# A helical minibinder against an Aeromicrobium PTS EIIB domain

The binder covered a largely hydrophobic surface of a PTS EIIB type-2 domain-containing protein from Aeromicrobium. The patch comprised a methionine-rich helix, the glycine-containing loop leading into it, and a second loop with a lysine just beyond.

Target sequence: MNEKLLVVCGTGMGSSMILKMMVDQVVGAQKLPFDVSSDLASGARSSGADVIVAGLDLAPTLTNVPATVIGIKNILDKAEIASALEEYLASKSDGED

Starting sequence of the 90-residue binder: SAEMRRIQRLLSRLDRTAARVRRMLRSGRFDSRELRRYIRDFERDKRKILRLVARTPELDRDTKEIIIIALEYAERQFRRDVREILRRNQ

Computed backbone of the complex, before any changes:
């Protein structure tokens, strides 16, 4: 039962995909139960994602989405990314039926 | 860390330079001085990023590889856009 995770990226060149690649690596290495995709902020509302991950420059702009939004302060920091995803998963397992 | 934040800011700046070149291509407006300036800025920022990556101990090997892959991809797209601008305006 994988959570649908959307990485929201900027509109730049290939370097704007670093957060997606970092999230993929953390999810794969720790075998976290996420299906990871990416899109622009404009696609976030209609994505059907359970959780959205974005850098702090974009996360505040995602205020009208039906998903949990996680802001990442430093997109190059694997420990920050891993901690944020683990906290999300812990909150889901505690809160549910 | 301060070094990781600096790398992130330089990546953003490099992306903005690449976006300006792509806009020049899509608009069909050509300014050779602006293009030469963008090429110099892109190369300078790429070199700065690579130096910082080599000197930043908090970055593990996998993260360094991700940055390098993203830079190589960005550079290929950038060079392709530059070549197309020049071909259209020769």
């Amino acid at each position: 039962m994988n959570e649908k995770l959307l990485v929201v990226c900027g509109t730049g060149m290939g370097s704007s995909m670093i957060l997606k690649m970092m999230v993929d690596q953390v999810v794969g290495a720790q075998k976290l139960p996420f299906d990871v995709s990416s899109d622009l902020a404009s696609g976030a509302r209609s994505s059907g994602a359970d959780v959205i991950v974005a850098g702090l420059d974009l996360a505040p702009t995602l205020t009208n989405v039906p998903a949990t939004v996680i802001g990442i302060k430093n997109i190059l920091d694997k420990a920050e990314i891993a901690s944020a995803l683990e906290e999300y998963l812990a909150s889901k397992s505690d809160g549910e039926d | 860390s301060a070094e990781m934040r600096r790398i992130q800011r330089l990546l953003s700046r490099l992306d903005r330079t690449a976006a300006r070149v792509r806009r020049m291509l899509r608009s069909g407006r050509f300014d050779s001085r602006e293009l030469r300036r963008y090429i110099r800025d892109f190369e300078r920022d790429k070199r700065k990023i690579l130096r910082l990556v080599a000197r930043t101990p908090e970055l593990d090997r996998d993260t360094k590889e991700i940055i390098i892959i993203a830079l190589e991809y960005a550079e290929r797209q950038f060079r392709r856009d530059v070549r197309e601008i020049l071909r259209r305006n020769q």

Binder helix 3 lay along the target helix, from Met13 to Gln25. Binder helix 1 reached the target's Gly12, Ser15, Ile75 and Leu76, while the binder's Asp60 and Asp62 paired with target Lys78. All structures and binding outcomes here were computed, and none was measured. At each step a script made substitutions in the incumbent, the best design so far, and the variant was compared with it.

## Helix 3 and the loop before it

In step 1, after Asp60Tyr+Ala70Ile, the binder was predicted to hold the target far more loosely than the starting design did. Tyr60, in the loop, lay against target Lys78 but could not replace the aspartate's salt bridge. On helix 3, Ala70 had touched target Gly14 and Ile18; isoleucine also reached Met17 and Met21, and binder Tyr73 met target Met13. The extra contact evidently did not compensate for the lost charge, or was itself a sign of crowding.

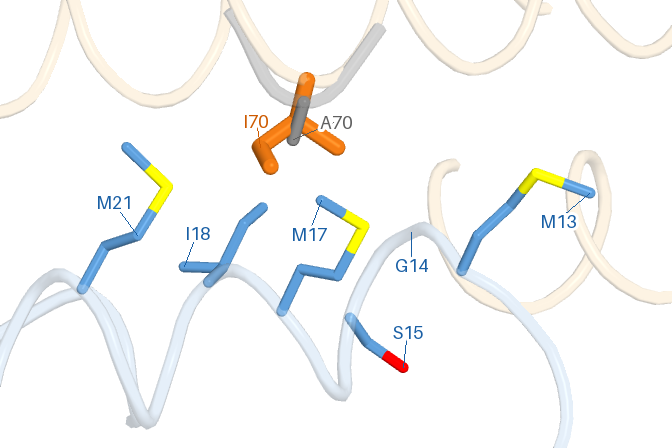
Binder Ala70Ile beside target Met13, Gly14, Ser15, Met17, Ile18 and Met21, with the old side chain gray, the new one orange and target residues blue. Each close-up shows one of several predicted models, with close polar atoms joined by dashes; the text counts only contacts that most of the models share.

Step 2 tried Met4Trp+Ala18Ile+Asp62Gln+Thr63Trp, and the computed call was far worse. The binder adopted a different pose. Trp4 lost methionine's contacts with target Leu76 and Asp77, and the binder's new Ile18 merely grazed target Met17. Gln62 gave up both the salt bridge to target Lys78 and the hydrogen bond to Gln25. Where Thr63 had touched target Met22, tryptophan lay on Ile18 and Leu76, so its bulk may have helped displace the binder.

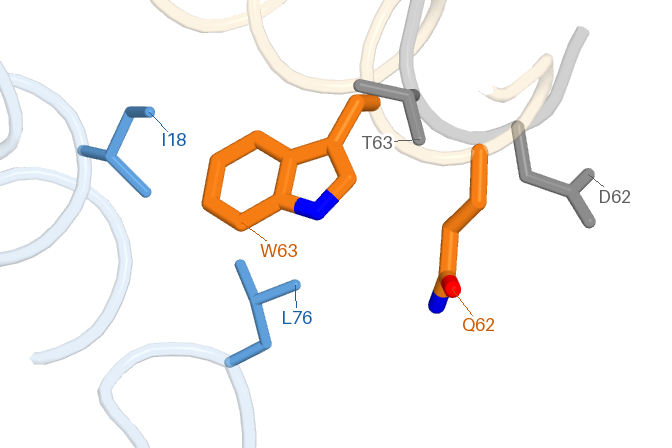
Thr63Trp and Asp62Gln near target Ile18 and Leu76, with the old binder laid onto the new pose.

Relative to the incumbent, Ile7Ala+Gln8Tyr+Ile66Gln+Gln77Arg in step 3 was expected to bind far worse. No reliable bound arrangement emerged, leaving only the old contacts to interpret. Ile7 had rested on target Leu76, Gln8 had hydrogen-bonded to the backbone of Ile75, and Gln77 had touched Met13. Ile66 had sat among target Ile18, Met21 and Met22. Shrinking one isoleucine and making the other polar plausibly weakened both hydrophobic patches at once.

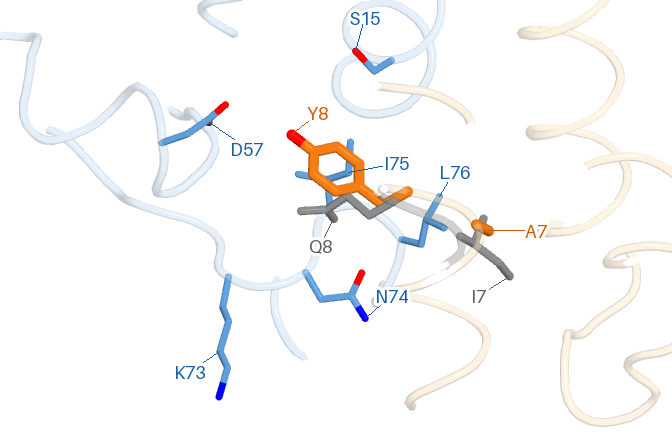
Gln8Tyr and Ile7Ala with target Ser15, Asp57, Lys73, Asn74, Ile75 and Leu76.

In step 4, predicted affinity for the Asp60Ile+Tyr73Thr variant went down. Thr73 reached target Met17, whereas the tyrosine had had no steady partner, and binder Gln8 and Thr63 picked up target Leu76. However, Ile60 only brushed target Lys78, and binder Asp62 no longer packed against target Gln25. The missing salt bridge was a likely cost.

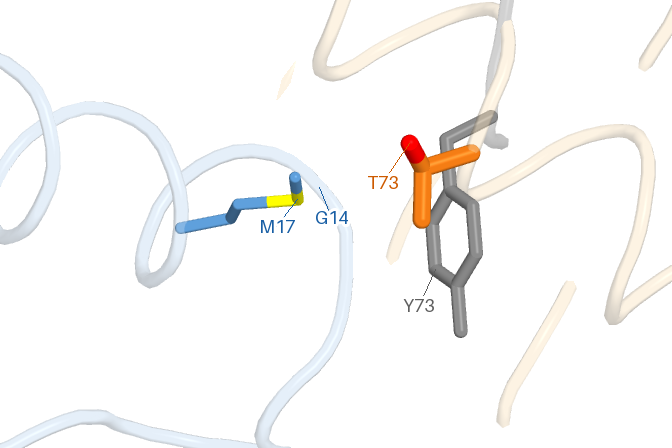
Tyr73Thr beside target Gly14 and Met17.

## Helix 1 and the surroundings of target Leu76

In the Met4Gln+Gln8Leu+Asp62Glu+Tyr73Met variant of step 5, the binder's modelled hold on the target was stronger. On helix 1, Gln4 retained contact with target Leu76 and traded packing on Asp77 for a hydrogen bond to Asn74. Leu8 surrendered a backbone hydrogen bond but covered both target Ile75 and Leu76, a natural match for an aliphatic side chain. Glu62 preserved the salt bridge to target Lys78, though not the hydrogen bond to Gln25, and Met73 lightly touched Gly14 and Met17. No substitution could be credited alone, and all four passed into the new incumbent.

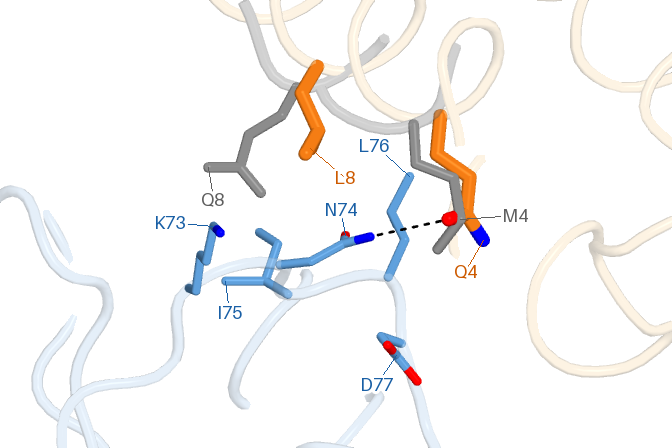
Gln8Leu and Met4Gln against target Lys73, Asn74, Ile75, Leu76 and Asp77.

After Leu59Ile+Asp60Gln in step 6, the binder was predicted to grip more loosely than the incumbent. Ile59 lost the leucine's faint contact with target Leu76. Gln60 still hydrogen-bonded to target Lys78, but a neutral amide lacks a carboxylate's attraction to lysine, which suggested that polarity alone was insufficient here.

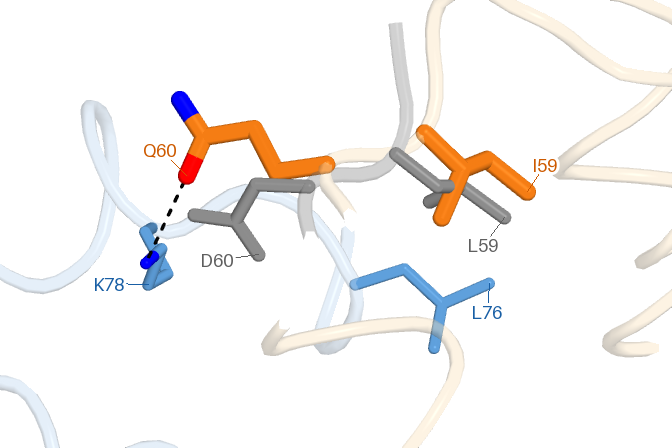
Asp60Gln and Leu59Ile near target Leu76 and Lys78.

For Glu3Gly+Leu14Phe in step 7, the computed call was better. Neither helix 1 position touched the target steadily, before or after. Elsewhere, binder Leu59 settled onto target Leu76, Ile67 onto Ile18, and Ala70 onto Met17. A small adjustment of the helical bundle might have been responsible, but the contacts did not reveal how. Both substitutions were carried forward into the new incumbent.

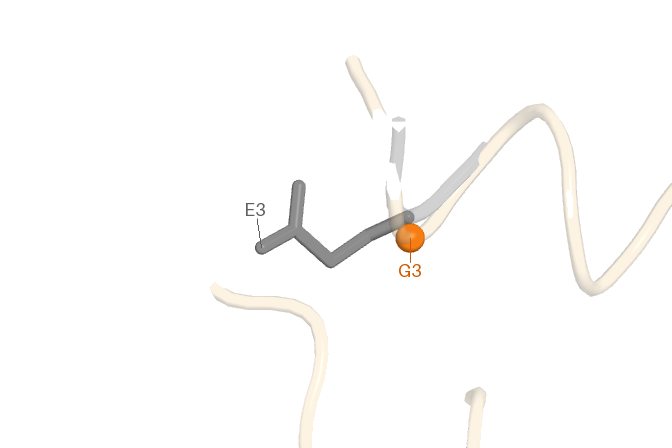
Glu3Gly, with no target residue close enough to be drawn.

## Along the methionine-rich target helix

Compared with that incumbent, Gln4Leu+Ala19Leu+Ala70Val+Met73Phe in step 8 was expected to bind worse. Leu4 stayed on target Leu76 but could not hydrogen-bond to Asn74. Position 19 still only skimmed target Thr11, and Phe73 met Met17 as methionine had. Val70 added target Gly14, while binder Ile67 lost target Ile18 and binder Ala74 lost Met13. Larger side chains may have propped the helices apart.

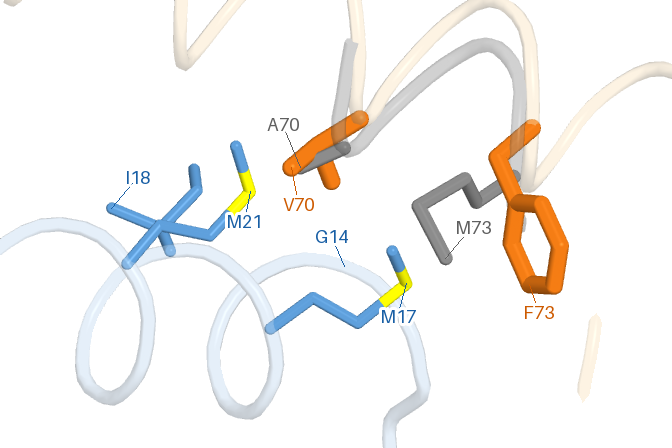
Ala70Val and Met73Phe facing target Gly14, Met17, Ile18 and Met21.

In step 9, predicted affinity for Ser12Arg+Ile69Arg stayed about the same, and the incumbent was retained. Binder position 12 had no steady target contact in either form. Arg69 lay on target Met21 just as isoleucine had, presumably using the hydrocarbon part of its side chain while its charge remained in solvent.

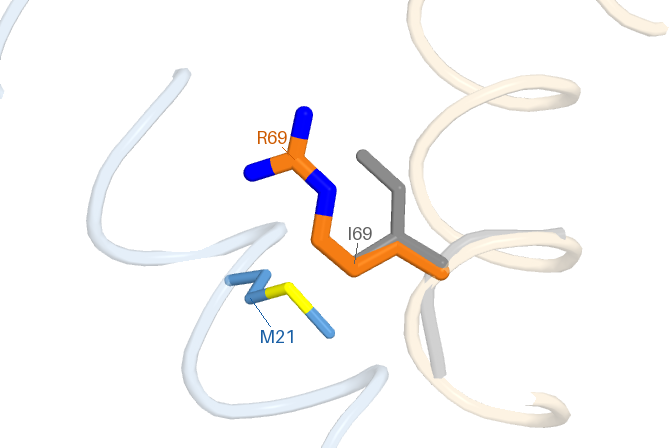
Ile69Arg next to target Met21.

With Asp60His+Ile66Leu+Ile69Phe+Ala70Met in step 10, the modelled hold was far weaker. The variant could not be placed on the target with confidence. It removed the aspartate paired with target Lys78 and reshaped the helix 3 face that had covered target Met17, Ile18, Met21 and Met22. The replacements on that face were all hydrophobic, so poor fit, the lost charge, or both could have been responsible.

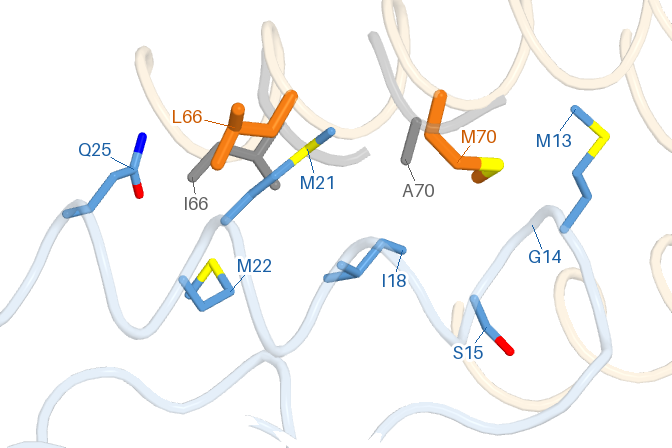
Ile66Leu and Ala70Met with target Met13, Gly14, Ser15, Ile18, Met21, Met22 and Gln25.

In step 11, after Asp15Ser+Asp60Asn+Ala70Glu+Ala74Met, the binder was predicted to hold on far more loosely. Binder Asp15 had hydrogen-bonded to the backbone of target Gly14 and Ser15 and to the Ser15 side chain. Serine bonded to the target's Gly12 and Gly14 backbone but lost the bonds to Ser15. Asn60 scarcely reached target Lys78, and Glu70 put a charge against Gly14, Met17 and Ile18, where shedding water would probably be costly. Met74 lost alanine's contact with target Met13, and binder Ile67 and Met73 slipped off target Ile18 and Met17.

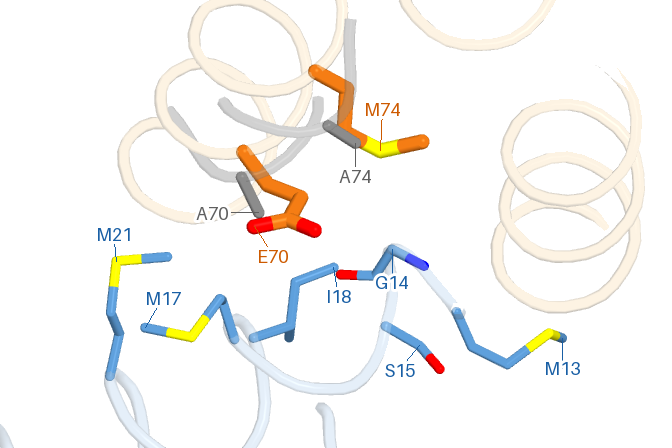
Ala70Glu and Ala74Met near target Met13, Gly14, Ser15, Met17, Ile18 and Met21.

Step 12 tested Glu62Leu+Ala70Val, and the computed call was worse. Leu62 had no charge to pair with target Lys78 and only grazed it and Gln25. Val70 again added target Gly14, while binder Ile69 lost target Met21. The broken salt bridge and crowding at position 70 were both plausible causes.

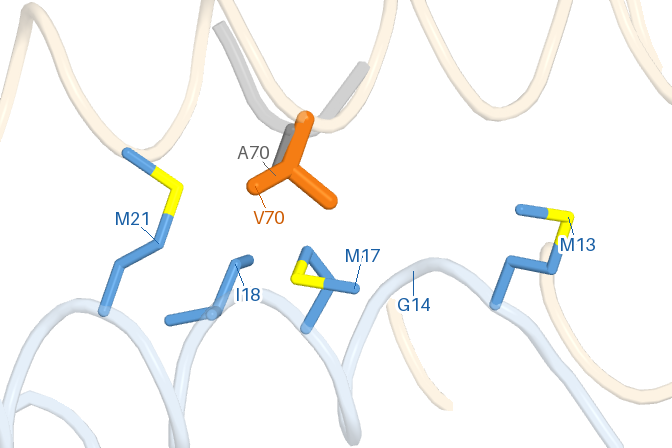
Ala70Val among target Met13, Gly14, Met17, Ile18 and Met21.

## Around target Ser15 and Ile18

Relative to the incumbent, Leu11Phe+Gln77Glu in step 13 was expected to bind worse. Phe11, on helix 1, kept leucine's contact with target Ile18 and extended to Ser15. Glu77, on helix 3, largely withdrew from target Met13. Binder Ala18 gained that methionine, but binder Ile7, Ile67 and Ala70 lost target Leu76, Ile18 and Met17, respectively. The aromatic ring may have disturbed the surrounding fit.

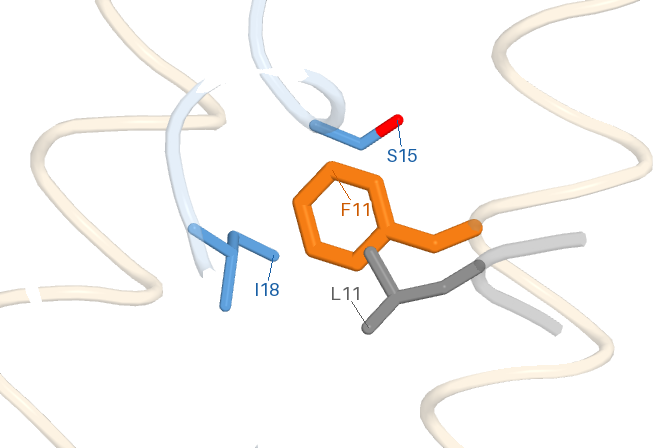
Leu11Phe beside target Ser15 and Ile18.

In step 14, predicted affinity for Leu8Tyr+Asp15Asn+Glu62Gln+Ile66Leu fell sharply. Tyr8 kept target Ile75 but lost Leu76. Asn15 bonded to target Ser15 without aspartate's backbone hydrogen bonds; a carboxylate probably suited the exposed amide groups at the start of that helix better. Gln62 lost the salt bridge to target Lys78. Leu66 kept target Met21 but shifted from Ile18 and Met22 toward Gln25, and binder Ile69 and Ala70 lost target Met21 and Met17.

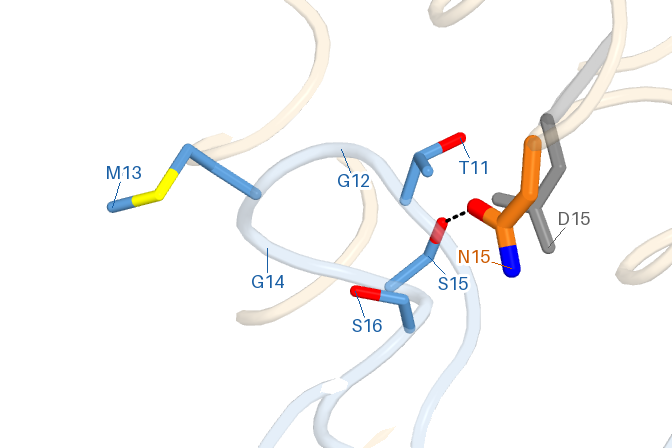
Asp15Asn beside target Thr11, Gly12, Met13, Gly14, Ser15 and Ser16.

In the Glu34Lys+Ile67Val variant of step 15, the modelled hold was essentially unchanged, so the incumbent stayed. Position 34, on helix 2, had no steady target contact with either charge. The shorter Val67 kept target Ile18 and let go of Leu76, perhaps at little cost because other binder residues still covered that leucine.

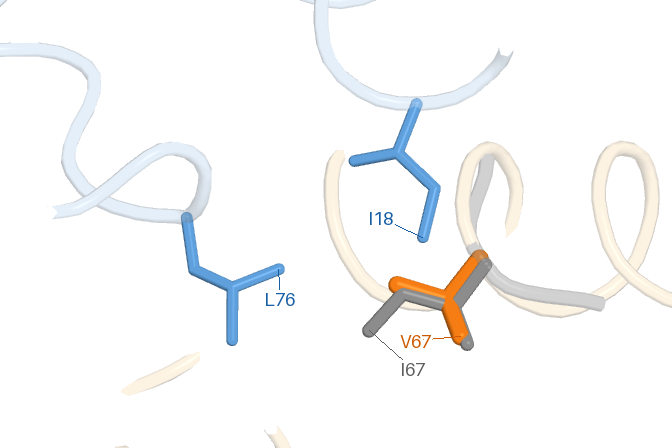
Ile67Val with target Ile18 and Leu76.

## The outer faces and the interface rim

After Arg5Ala+Ser32Arg+Glu34Lys+Leu50Arg in step 16, the binder was predicted to hold about as tightly as the incumbent, which was kept. None of these helix 1 and helix 2 positions engaged the target steadily before or after, consistent with their tolerating changes in charge. Binder Ala70 lost target Met17 without an evident penalty.

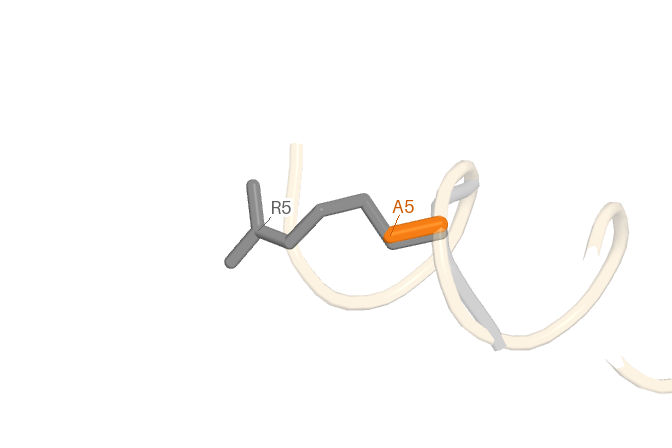
Arg5Ala, with no target residue near enough to be shown.

For Glu62Arg+Ala74Lys in step 17, the computed call was worse. Arg62 lay on target Gln25, but replaced the partner of target Lys78 with a like charge. Lys74 kept alanine's contact with target Met13 and added Gly14, while binder Ile67 lost target Ile18. Repulsion from Lys78 was one likely cause, though a lysine near the positive end of the target helix could also have contributed.

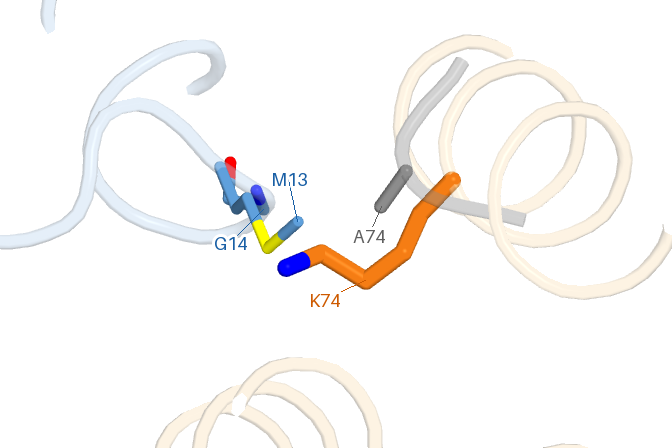
Ala74Lys next to target Met13 and Gly14.

## What this surface asks of a binder

The best design came from step 7 and carried Glu3Gly+Met4Gln+Gln8Leu+Leu14Phe+Asp62Glu+Tyr73Met. It was predicted to bind better than the starting design, with a confidently modelled interface.

Final sequence: SAGQRRILRLLSRFDRTAARVRRMLRSGRFDSRELRRYIRDFERDKRKILRLVARTPELDRETKEIIIIALEMAERQFRRDVREILRRNQ

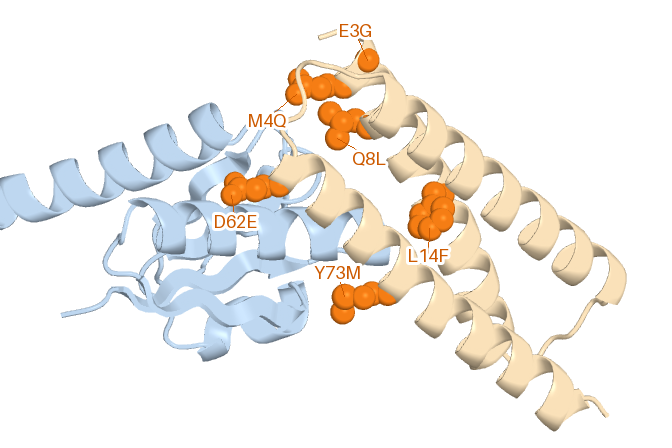
The whole final complex, with the target pale blue, the binder pale orange and side chains that differ from the start as orange spheres.

The predictions favored a closely fitted hydrophobic face, though substitutions always came in groups and single-position preferences remain inferences. Binder Leu11, Ile66 and Ile67 covered target Ile18, with Ile66 also reaching Met21 and Met22, and Met73 and Gln77 met target Met17 and Met13. Binder Ile7, Leu8 and Leu59 gathered around target Leu76, beside a hydrogen bond from binder Gln4 to target Asn74.

They also favored acids at three binder positions: Asp15 at the start of the target helix, and Asp60 and Glu62 beside target Lys78. Every variant that removed one of these charges was predicted to bind worse, as was every variant that enlarged Ala70 or Ala74. Binder positions 67 and 69 appeared more forgiving, accepting valine and arginine, respectively. The changes to avoid, on these predictions, were neutralizing or reversing the acids, replacing Ile66, and adding bulk where the binder's small residues faced the target helix.